Client: The target is an anti-anti-sigma factor from Natronocella acetinitrilica, possibly a single domain of it, and I have a 93-residue minibinder against a mostly helical site.

Target: MSRPTDTARLQAQADGHWLVTGALVLDTVPALWAERNRLLKPGQTVLDLQGVDRADSAGVALLVSLLREARTSQTSLEFANIPAQLRSLARVSGVDDLLPESRT

Starting binder: DKYKKYLKKIKKFLKGIFEDTTEAKFIYVVLIAIFDNNPELYKLFKKLVKAVKKGDKKGVKKLIKEIRKKIKDYDFEESFLEVLFEAIEEIIN

In silico complex, binder last:
Amino acid sequence: MSRPTDTARLQAQADGHWLVTGALVLDTVPALWAERNRLLKPGQTVLDLQGVDRADSAGVALLVSLLREARTSQTSLEFANIPAQLRSLARVSGVDDLLPESRT
Amino acid sequence: DKYKKYLKKIKKFLKGIFEDTTEAKFIYVVLIAIFDNNPELYKLFKKLVKAVKKGDKKGVKKLIKEIRKKIKDYDFEESFLEVLFEAIEEIIN
Repeated sequence: MSRPTDTARLQAQADGHWLVTGALVLDTVPALWAERNRLLKPGQTVLDLQGVDRADSAGVALLVSLLREARTSQTSLEFANIPAQLRSLARVSGVDDLLPESRT
Repeated sequence: DKYKKYLKKIKKFLKGIFEDTTEAKFIYVVLIAIFDNNPELYKLFKKLVKAVKKGDKKGVKKLIKEIRKKIKDYDFEESFLEVLFEAIEEIIN
């Protein structure tokens, strides 16, 4: 469940590498989703989650929705440093095996 | 947990609609997020599933319209559900 003060940031690190910081929850996910066209360009995209300090089911929904968008637009998307909380939520939702990981 | 029983029914329904099991999983996860944050939508979605199974074309269209109105206040959820609504409308047409 999100809190009124929750924030999230998306920062370009290098070509195709993006860092997410903050919370991936209902109130923060829509702004990140709105930036999907910046993330999902031809070539390889890595979404680095090391800065994510809290997540709920909306966070998992964001990850799988980005994967779906990448499949549709024939772009490569991988995740790095998936936090334990988010991985556990993905596992209980039955999609942990669908999350492509970089730098494992 | 409080609607765990109904989520199983929705998961089965989605597997019947989408030949691609990965697509069904994507939609299911989005529905979990919607129901966790908008529990009243679960009742409408349950009615939608029932109407689709009955072939009730008018009921399906009415329920999709009603669900769209309720999720319009939540832009994130609207963009995720359009794939499902399009698939349902193809089935009933």

What does the site look like?

Consultant: The target offers a nonpolar surface that includes V60, A61, V64, L67, V95 and L98, with W33 to one side and R68 and R71 to another. The binder meets it mainly with helices 2 and 5. Every structure and every effect on binding here is a computed prediction, not a measurement.

Client: What happens with F26D+V83E?

Consultant: This mutant scores far below the starting design, and its pose is uncertain. Binder F26, in helix 2, originally lies against target V64, L67, R68, R71 and L98, while binder V83, in helix 5, touches target R68. Putting charges at two nonpolar contacts may be costly despite the nearby arginines, but the replacements cannot be judged separately.

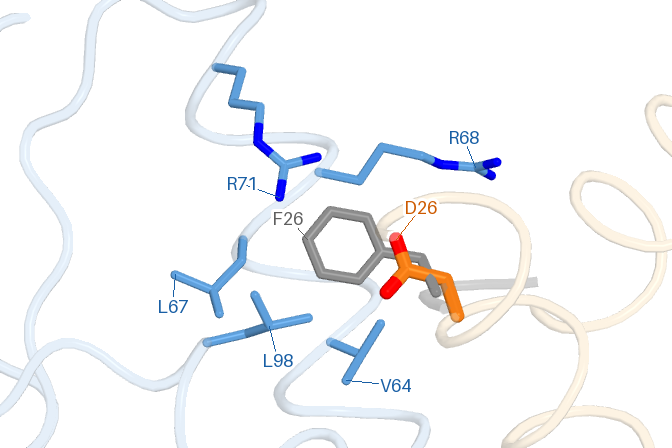
F26D near target V64, L67, R68, R71 and L98, with the old side chain gray, the new one orange and target residues blue. Here and below, any dashes link polar atoms that lie close in one sampled model; the text goes by what most predictions agree on, which may be fewer bonds.

Client: And F76A, in helix 5?

Consultant: It scores about level with the start, which remains the working design. The phenylalanine covers target V29, W33 and A61. Alanine keeps only W33 of those, but its backbone hydrogen-bonds to target S65. Binder E77 also reaches target A61, and binder S79 hydrogen-bonds to target R68, perhaps offsetting the lost ring.

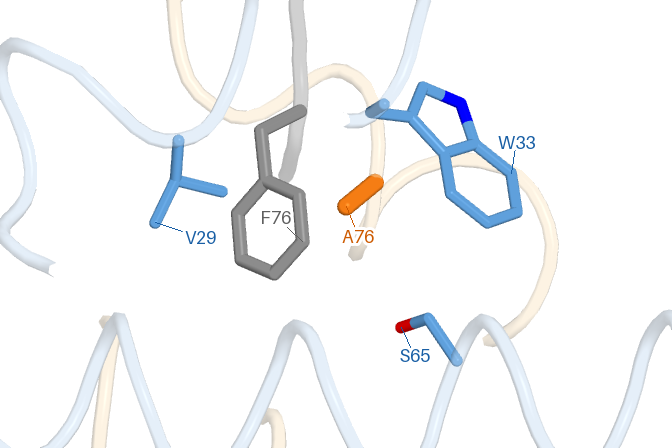
F76A near target V29, W33 and S65, with the old binder laid onto the new pose.

Client: How does D20K+N37Q fare?

Consultant: Far below the working design, with no reliable placement on the target. Binder D20, in a loop, forms a salt bridge with target R71, and binder N37, in helix 2, rests on target L26. Lysine could repel that arginine, though the longer glutamine may also contribute.

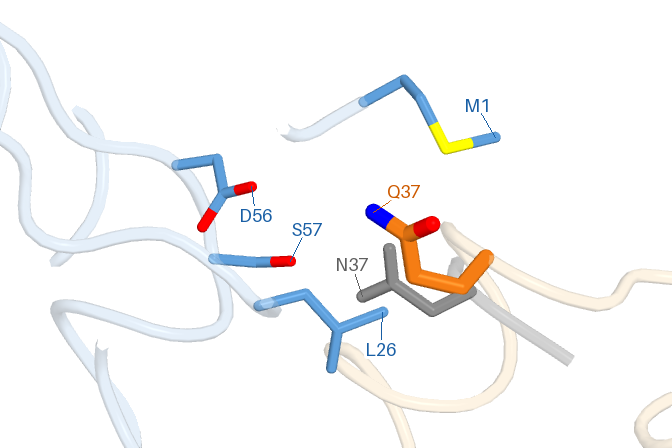
N37Q with target M1, L26, D56 and S57.

Client: What about K25P+D36Y, both in helix 2?

Consultant: The pair scores far below the working design, and no dependable pose emerges. Binder K25 lies along target V95 and L98 and pairs with target D97; binder D36 hydrogen-bonds to target S57. Proline removes a charge and tends to disrupt a helix, while tyrosine is much bulkier than aspartate. Either could be responsible.

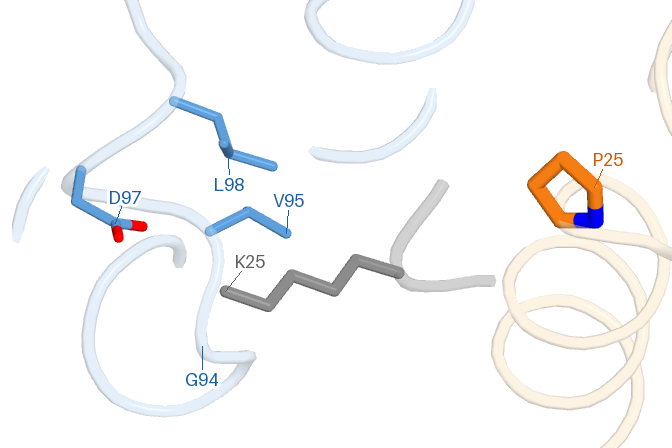
K25P near target G94, V95, D97 and L98, with the mutant laid onto the earlier design's pose.

Client: What does E23Q do?

Consultant: It scores below the working design and leaves the binder's placement in doubt. Binder E23, in helix 2, lies against target R68 and forms a salt bridge with it. Glutamine is similar in size but neutral, which suggests that the negative charge matters.

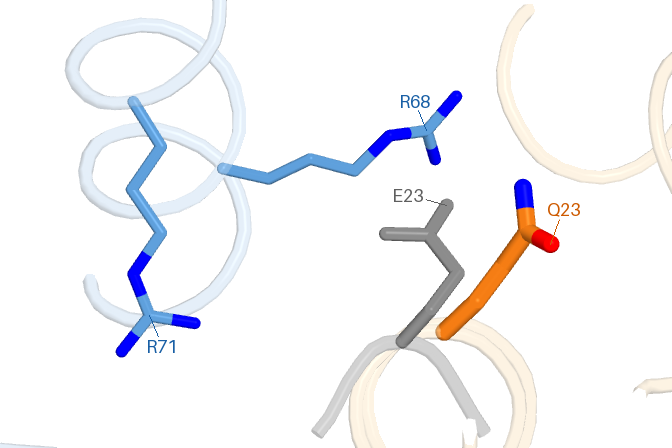
E23Q beside target R68 and R71.

Client: How about D73K, in the loop before helix 5?

Consultant: This one scores above the start and becomes the working design. Neither aspartate nor lysine makes lasting contact with the target, so the contacts do not explain the gain.

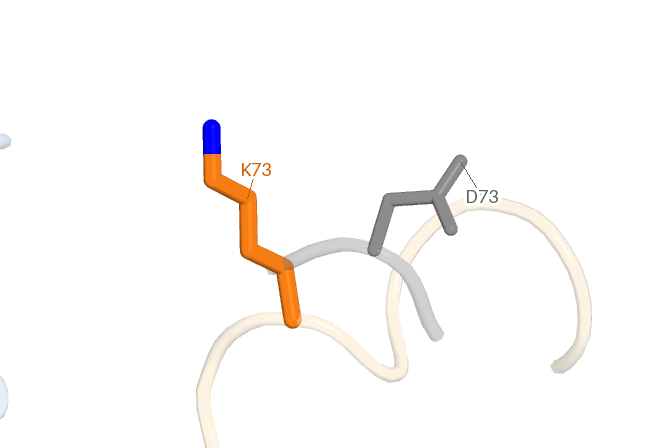
D73K, with no target residue close enough to be drawn.

Client: Where does Y28I+F80W land?

Consultant: Below the working design. Binder Y28, in helix 2, only grazes target S93, and isoleucine has no consistent partner. In helix 5, binder F80 rests on target S65 and R68; tryptophan keeps R68 and hydrogen-bonds to S65. Binder Y3 gains target L89 and V92, but the binder loses its D20 bridge to target R71 and its E23 packing on target R68. Those losses may outweigh the gains, though neither replacement is isolated.

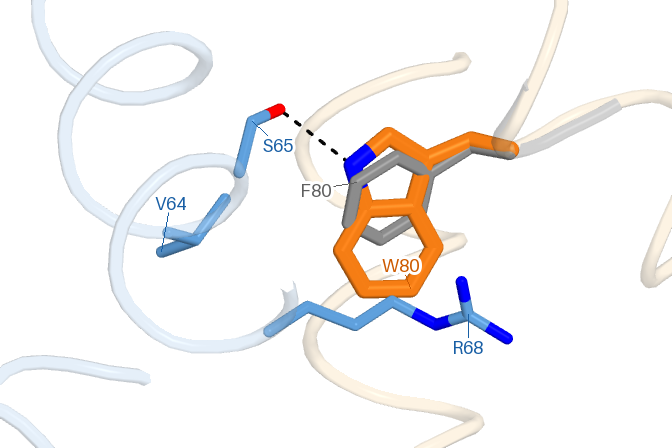
F80W among target V64, S65 and R68.

Client: And V30A, in helix 2?

Consultant: The mutant scores below the working design. Binder V30 just brushes target A61 and S65, and alanine loses even that. Valine may fill useful space or support the binder's own fold.

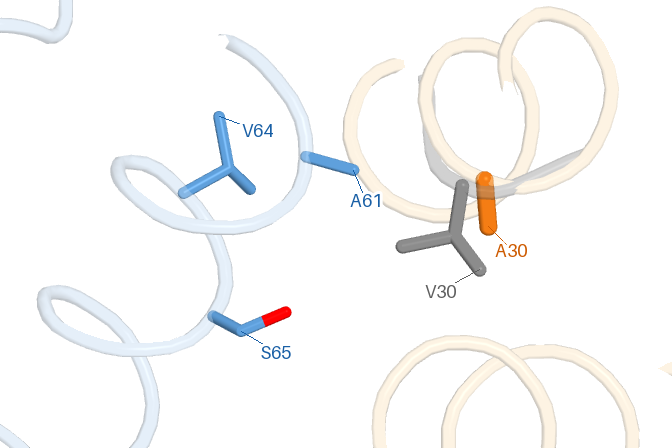
V30A near target A61, V64 and S65.

Client: What does F76A do with K73 present?

Consultant: Here it scores below the working design. The ring's contacts with target V29, W33, A61 and S65 shrink to W33 alone. The compensating contacts seen earlier do not appear, which may explain the different result.

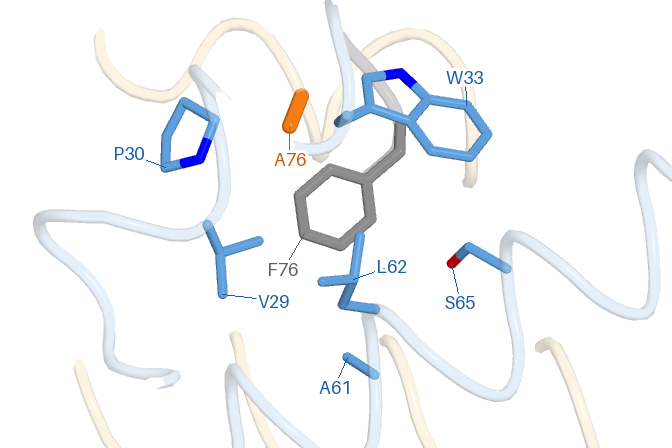
F76A with target V29, P30, W33, A61, L62 and S65.

Client: What about F26E?

Consultant: It scores roughly even with the working design and is not kept. Binder F26 touches target V64, L67, R68 and L98; glutamate retains V64 and forms a salt bridge with target R71. Binder Y74 gains a hydrogen bond to the backbone of target L26. Meanwhile, binder D20 loses its bridge to target R71, and binder E23 and V29 stop packing on target R68 and V64, respectively. It looks like an even trade.

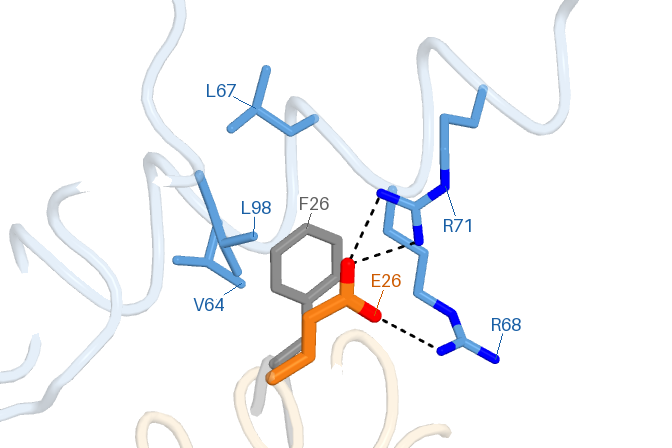
F26E among target V64, L67, R68, R71 and L98.

Client: How does F76A+F80L compare?

Consultant: It scores above the working design and takes its place. Binder A76 gives up the ring's broad coverage but touches target W33 and makes the backbone hydrogen bond to target S65. Binder L80 keeps the contacts with target S65 and R68, and binder E77 reaches target A61. Since F76A alone loses ground on this background, leucine makes the difference, perhaps by letting helix 5 settle closer. Whether F80L helps by itself is unknown.

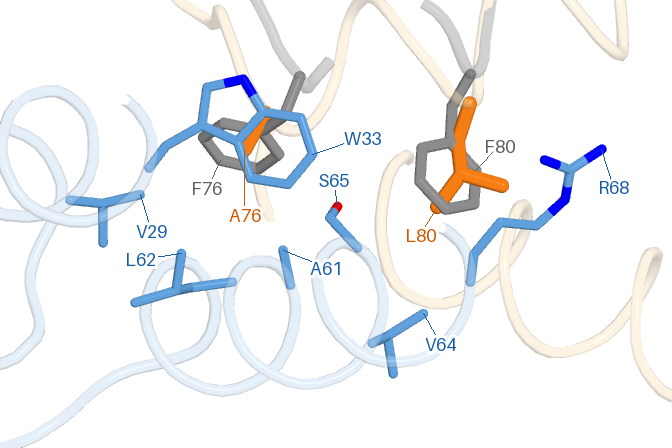
F76A+F80L with target V29, W33, A61, L62, V64, S65 and R68.

Client: And N37D+A76L?

Consultant: That mutant falls far below the working design. Binder residue 37 still touches target L26, now with a charge beside a nonpolar side chain. Binder L76 spreads over target V29, W33, A61, L62 and S65, but the backbone hydrogen bond disappears, as does the contact between binder E77 and target A61. More contact need not mean a better fit, though either replacement could cause the drop.

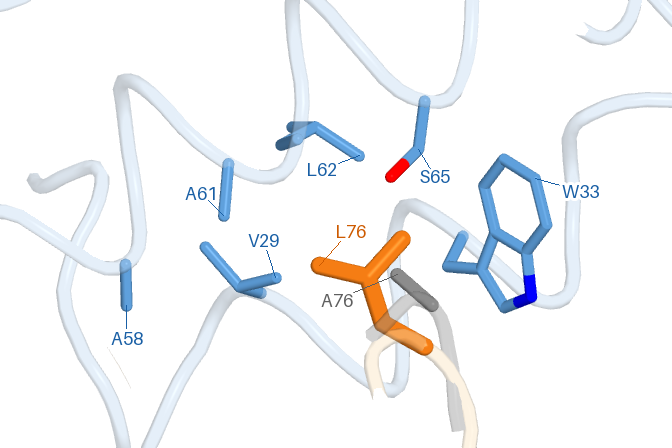
A76L among target V29, W33, A58, A61, L62 and S65.

Client: What is the result for E23P?

Consultant: It scores far below the working design, with no trustworthy pose. Like glutamine, proline cannot make binder E23's salt bridge with target R68, and it may also distort helix 2.

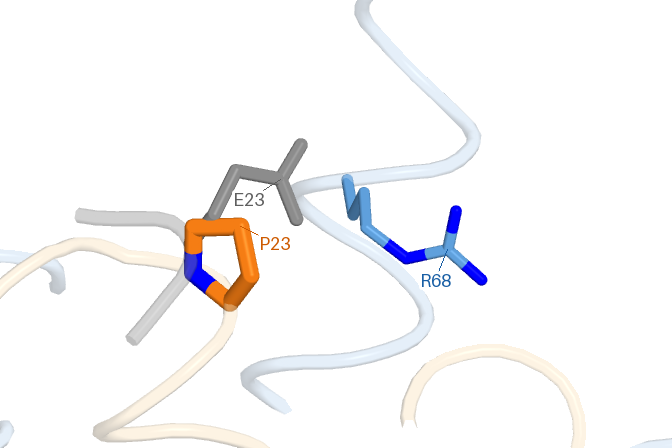
E23P beside target R68.

Client: What is the result for D75P?

Consultant: It scores far above the working design and is carried forward. Binder D75 hardly reaches target P30 and W33, whereas proline packs against both. Binder V30 gains target A61, while binder F26 loses target R68. Proline is often comfortable at the start of a helix, as here in helix 5, and its nonpolar ring probably suits the two target rings.

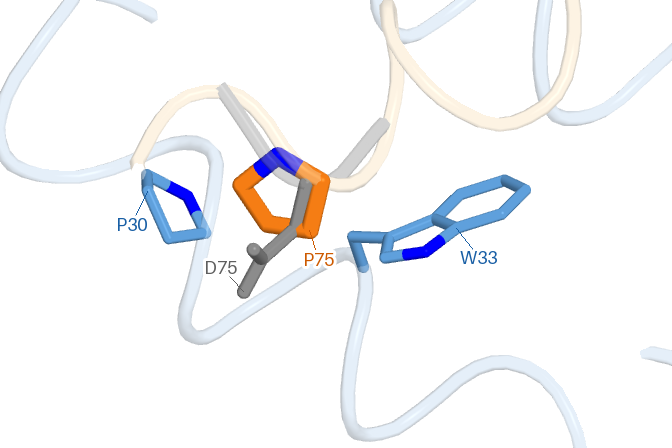
D75P beside target P30 and W33.

Client: How does I32L do, in helix 2?

Consultant: Far below the working design. Binder I32 only skims target S57 and S93, leucine holds no regular contact, and binder V29 loses target A61. These small changes hardly explain so large a drop; isoleucine's shape may help position the helix.

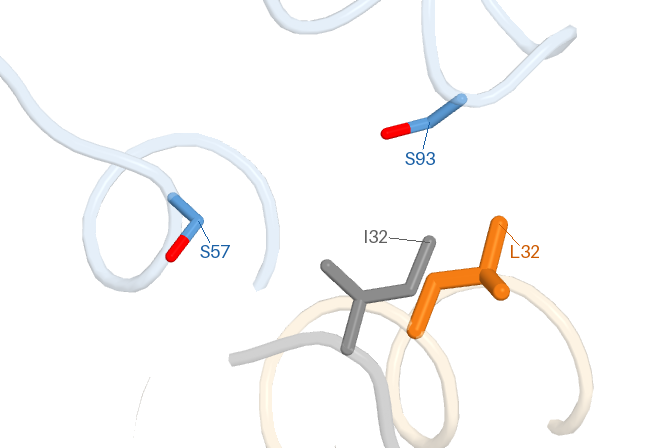
I32L near target S57 and S93.

Client: And P75G?

Consultant: Glycine scores far below the working design. It loses proline's packing on target P30 and scarcely touches target W33. Binder F26 regains target R68, but binder V30 loses target A61, binder L80 loses target V64, and binder A76 no longer hydrogen-bonds to target S65. Together with the aspartate result, this suggests that proline supplies both packing and helpful rigidity.

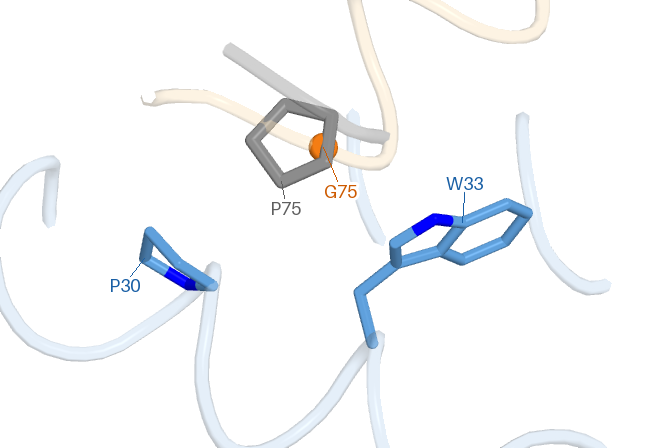
P75G beside target P30 and W33.

Client: What about F26E+E77V?

Consultant: The combination scores far below the working design. Binder E26 keeps target V64 and bridges to target R71 but gives up target L67 and L98. In helix 5, binder V77 only brushes target A61, where glutamate packs. Binder K25 gains a bridge to target D97, while binder D20, V29 and V30 lose target R71, V64 and A61, respectively. F26E alone is neutral on an earlier background, so the blame cannot be assigned.

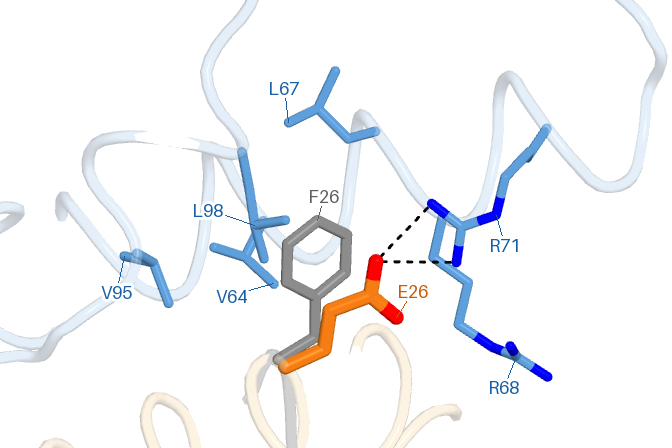
F26E from F26E+E77V, with target V64, L67, R68, R71, V95 and L98.

Client: And F26E+I32L?

Consultant: It scores far below the working design. Binder E26 makes the same exchange, with the same K25 gain and the same losses at binder D20, V29 and V30. Binder L32 now packs on target S93, which isoleucine only grazes, and binder V29 reaches it too. I32L alone already drops sharply, so this says little about glutamate except that it offers no rescue.

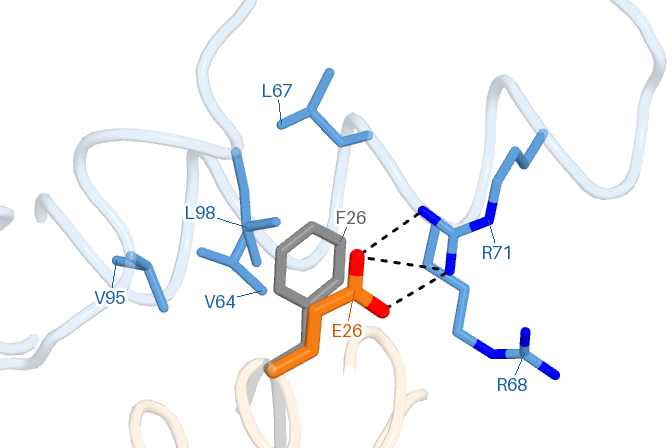
F26E from F26E+I32L, with target V64, L67, R68, R71, V95 and L98.

Client: Which design is best overall?

Consultant: The one carrying D73K+D75P+F76A+F80L. It scores far above the start, and its interface is predicted with confidence.

Final binder: DKYKKYLKKIKKFLKGIFEDTTEAKFIYVVLIAIFDNNPELYKLFKKLVKAVKKGDKKGVKKLIKEIRKKIKKYPAEESLLEVLFEAIEEIIN

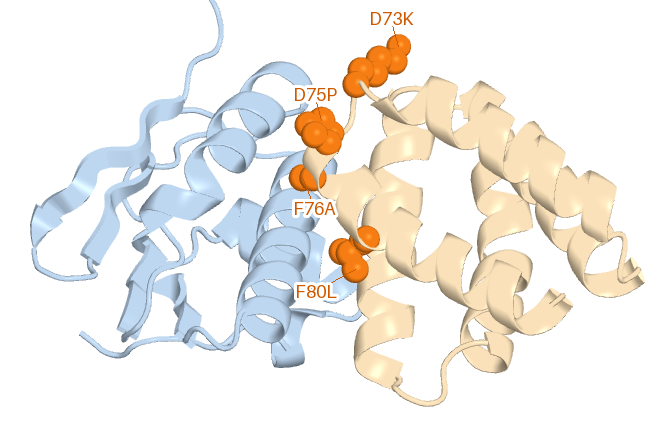
The whole final complex, with the target pale blue, the binder pale orange and side chains that differ from the start as orange spheres.

Client: What does this target want from a binder?

Consultant: The predictions favor a nonpolar center with acidic residues beside it. Binder F26 covers target V64, L67 and L98, binder V29 meets target V60, A61, V64 and V95, and binder V30 touches target A61. Binder D20 and E23 pair with the target's R68 and R71, and binder D36 hydrogen-bonds to target S57.

In helix 5, they favor compact side chains: proline at 75 against target P30 and W33, and alanine at 76 together with leucine at 80, over target W33, V64, S65 and R68. Lysine at binder 73 and isoleucine at binder 32 are also preferred, for reasons the contacts leave unclear.

On the binder, the predictions argue against losing the charge at 23, shrinking V30, or using leucine at 32 or glycine at 75. Acid at 26 brings no gain, and bulkier residues at 76 or 80 and proline at 25 deserve caution, although those last losses come from paired replacements.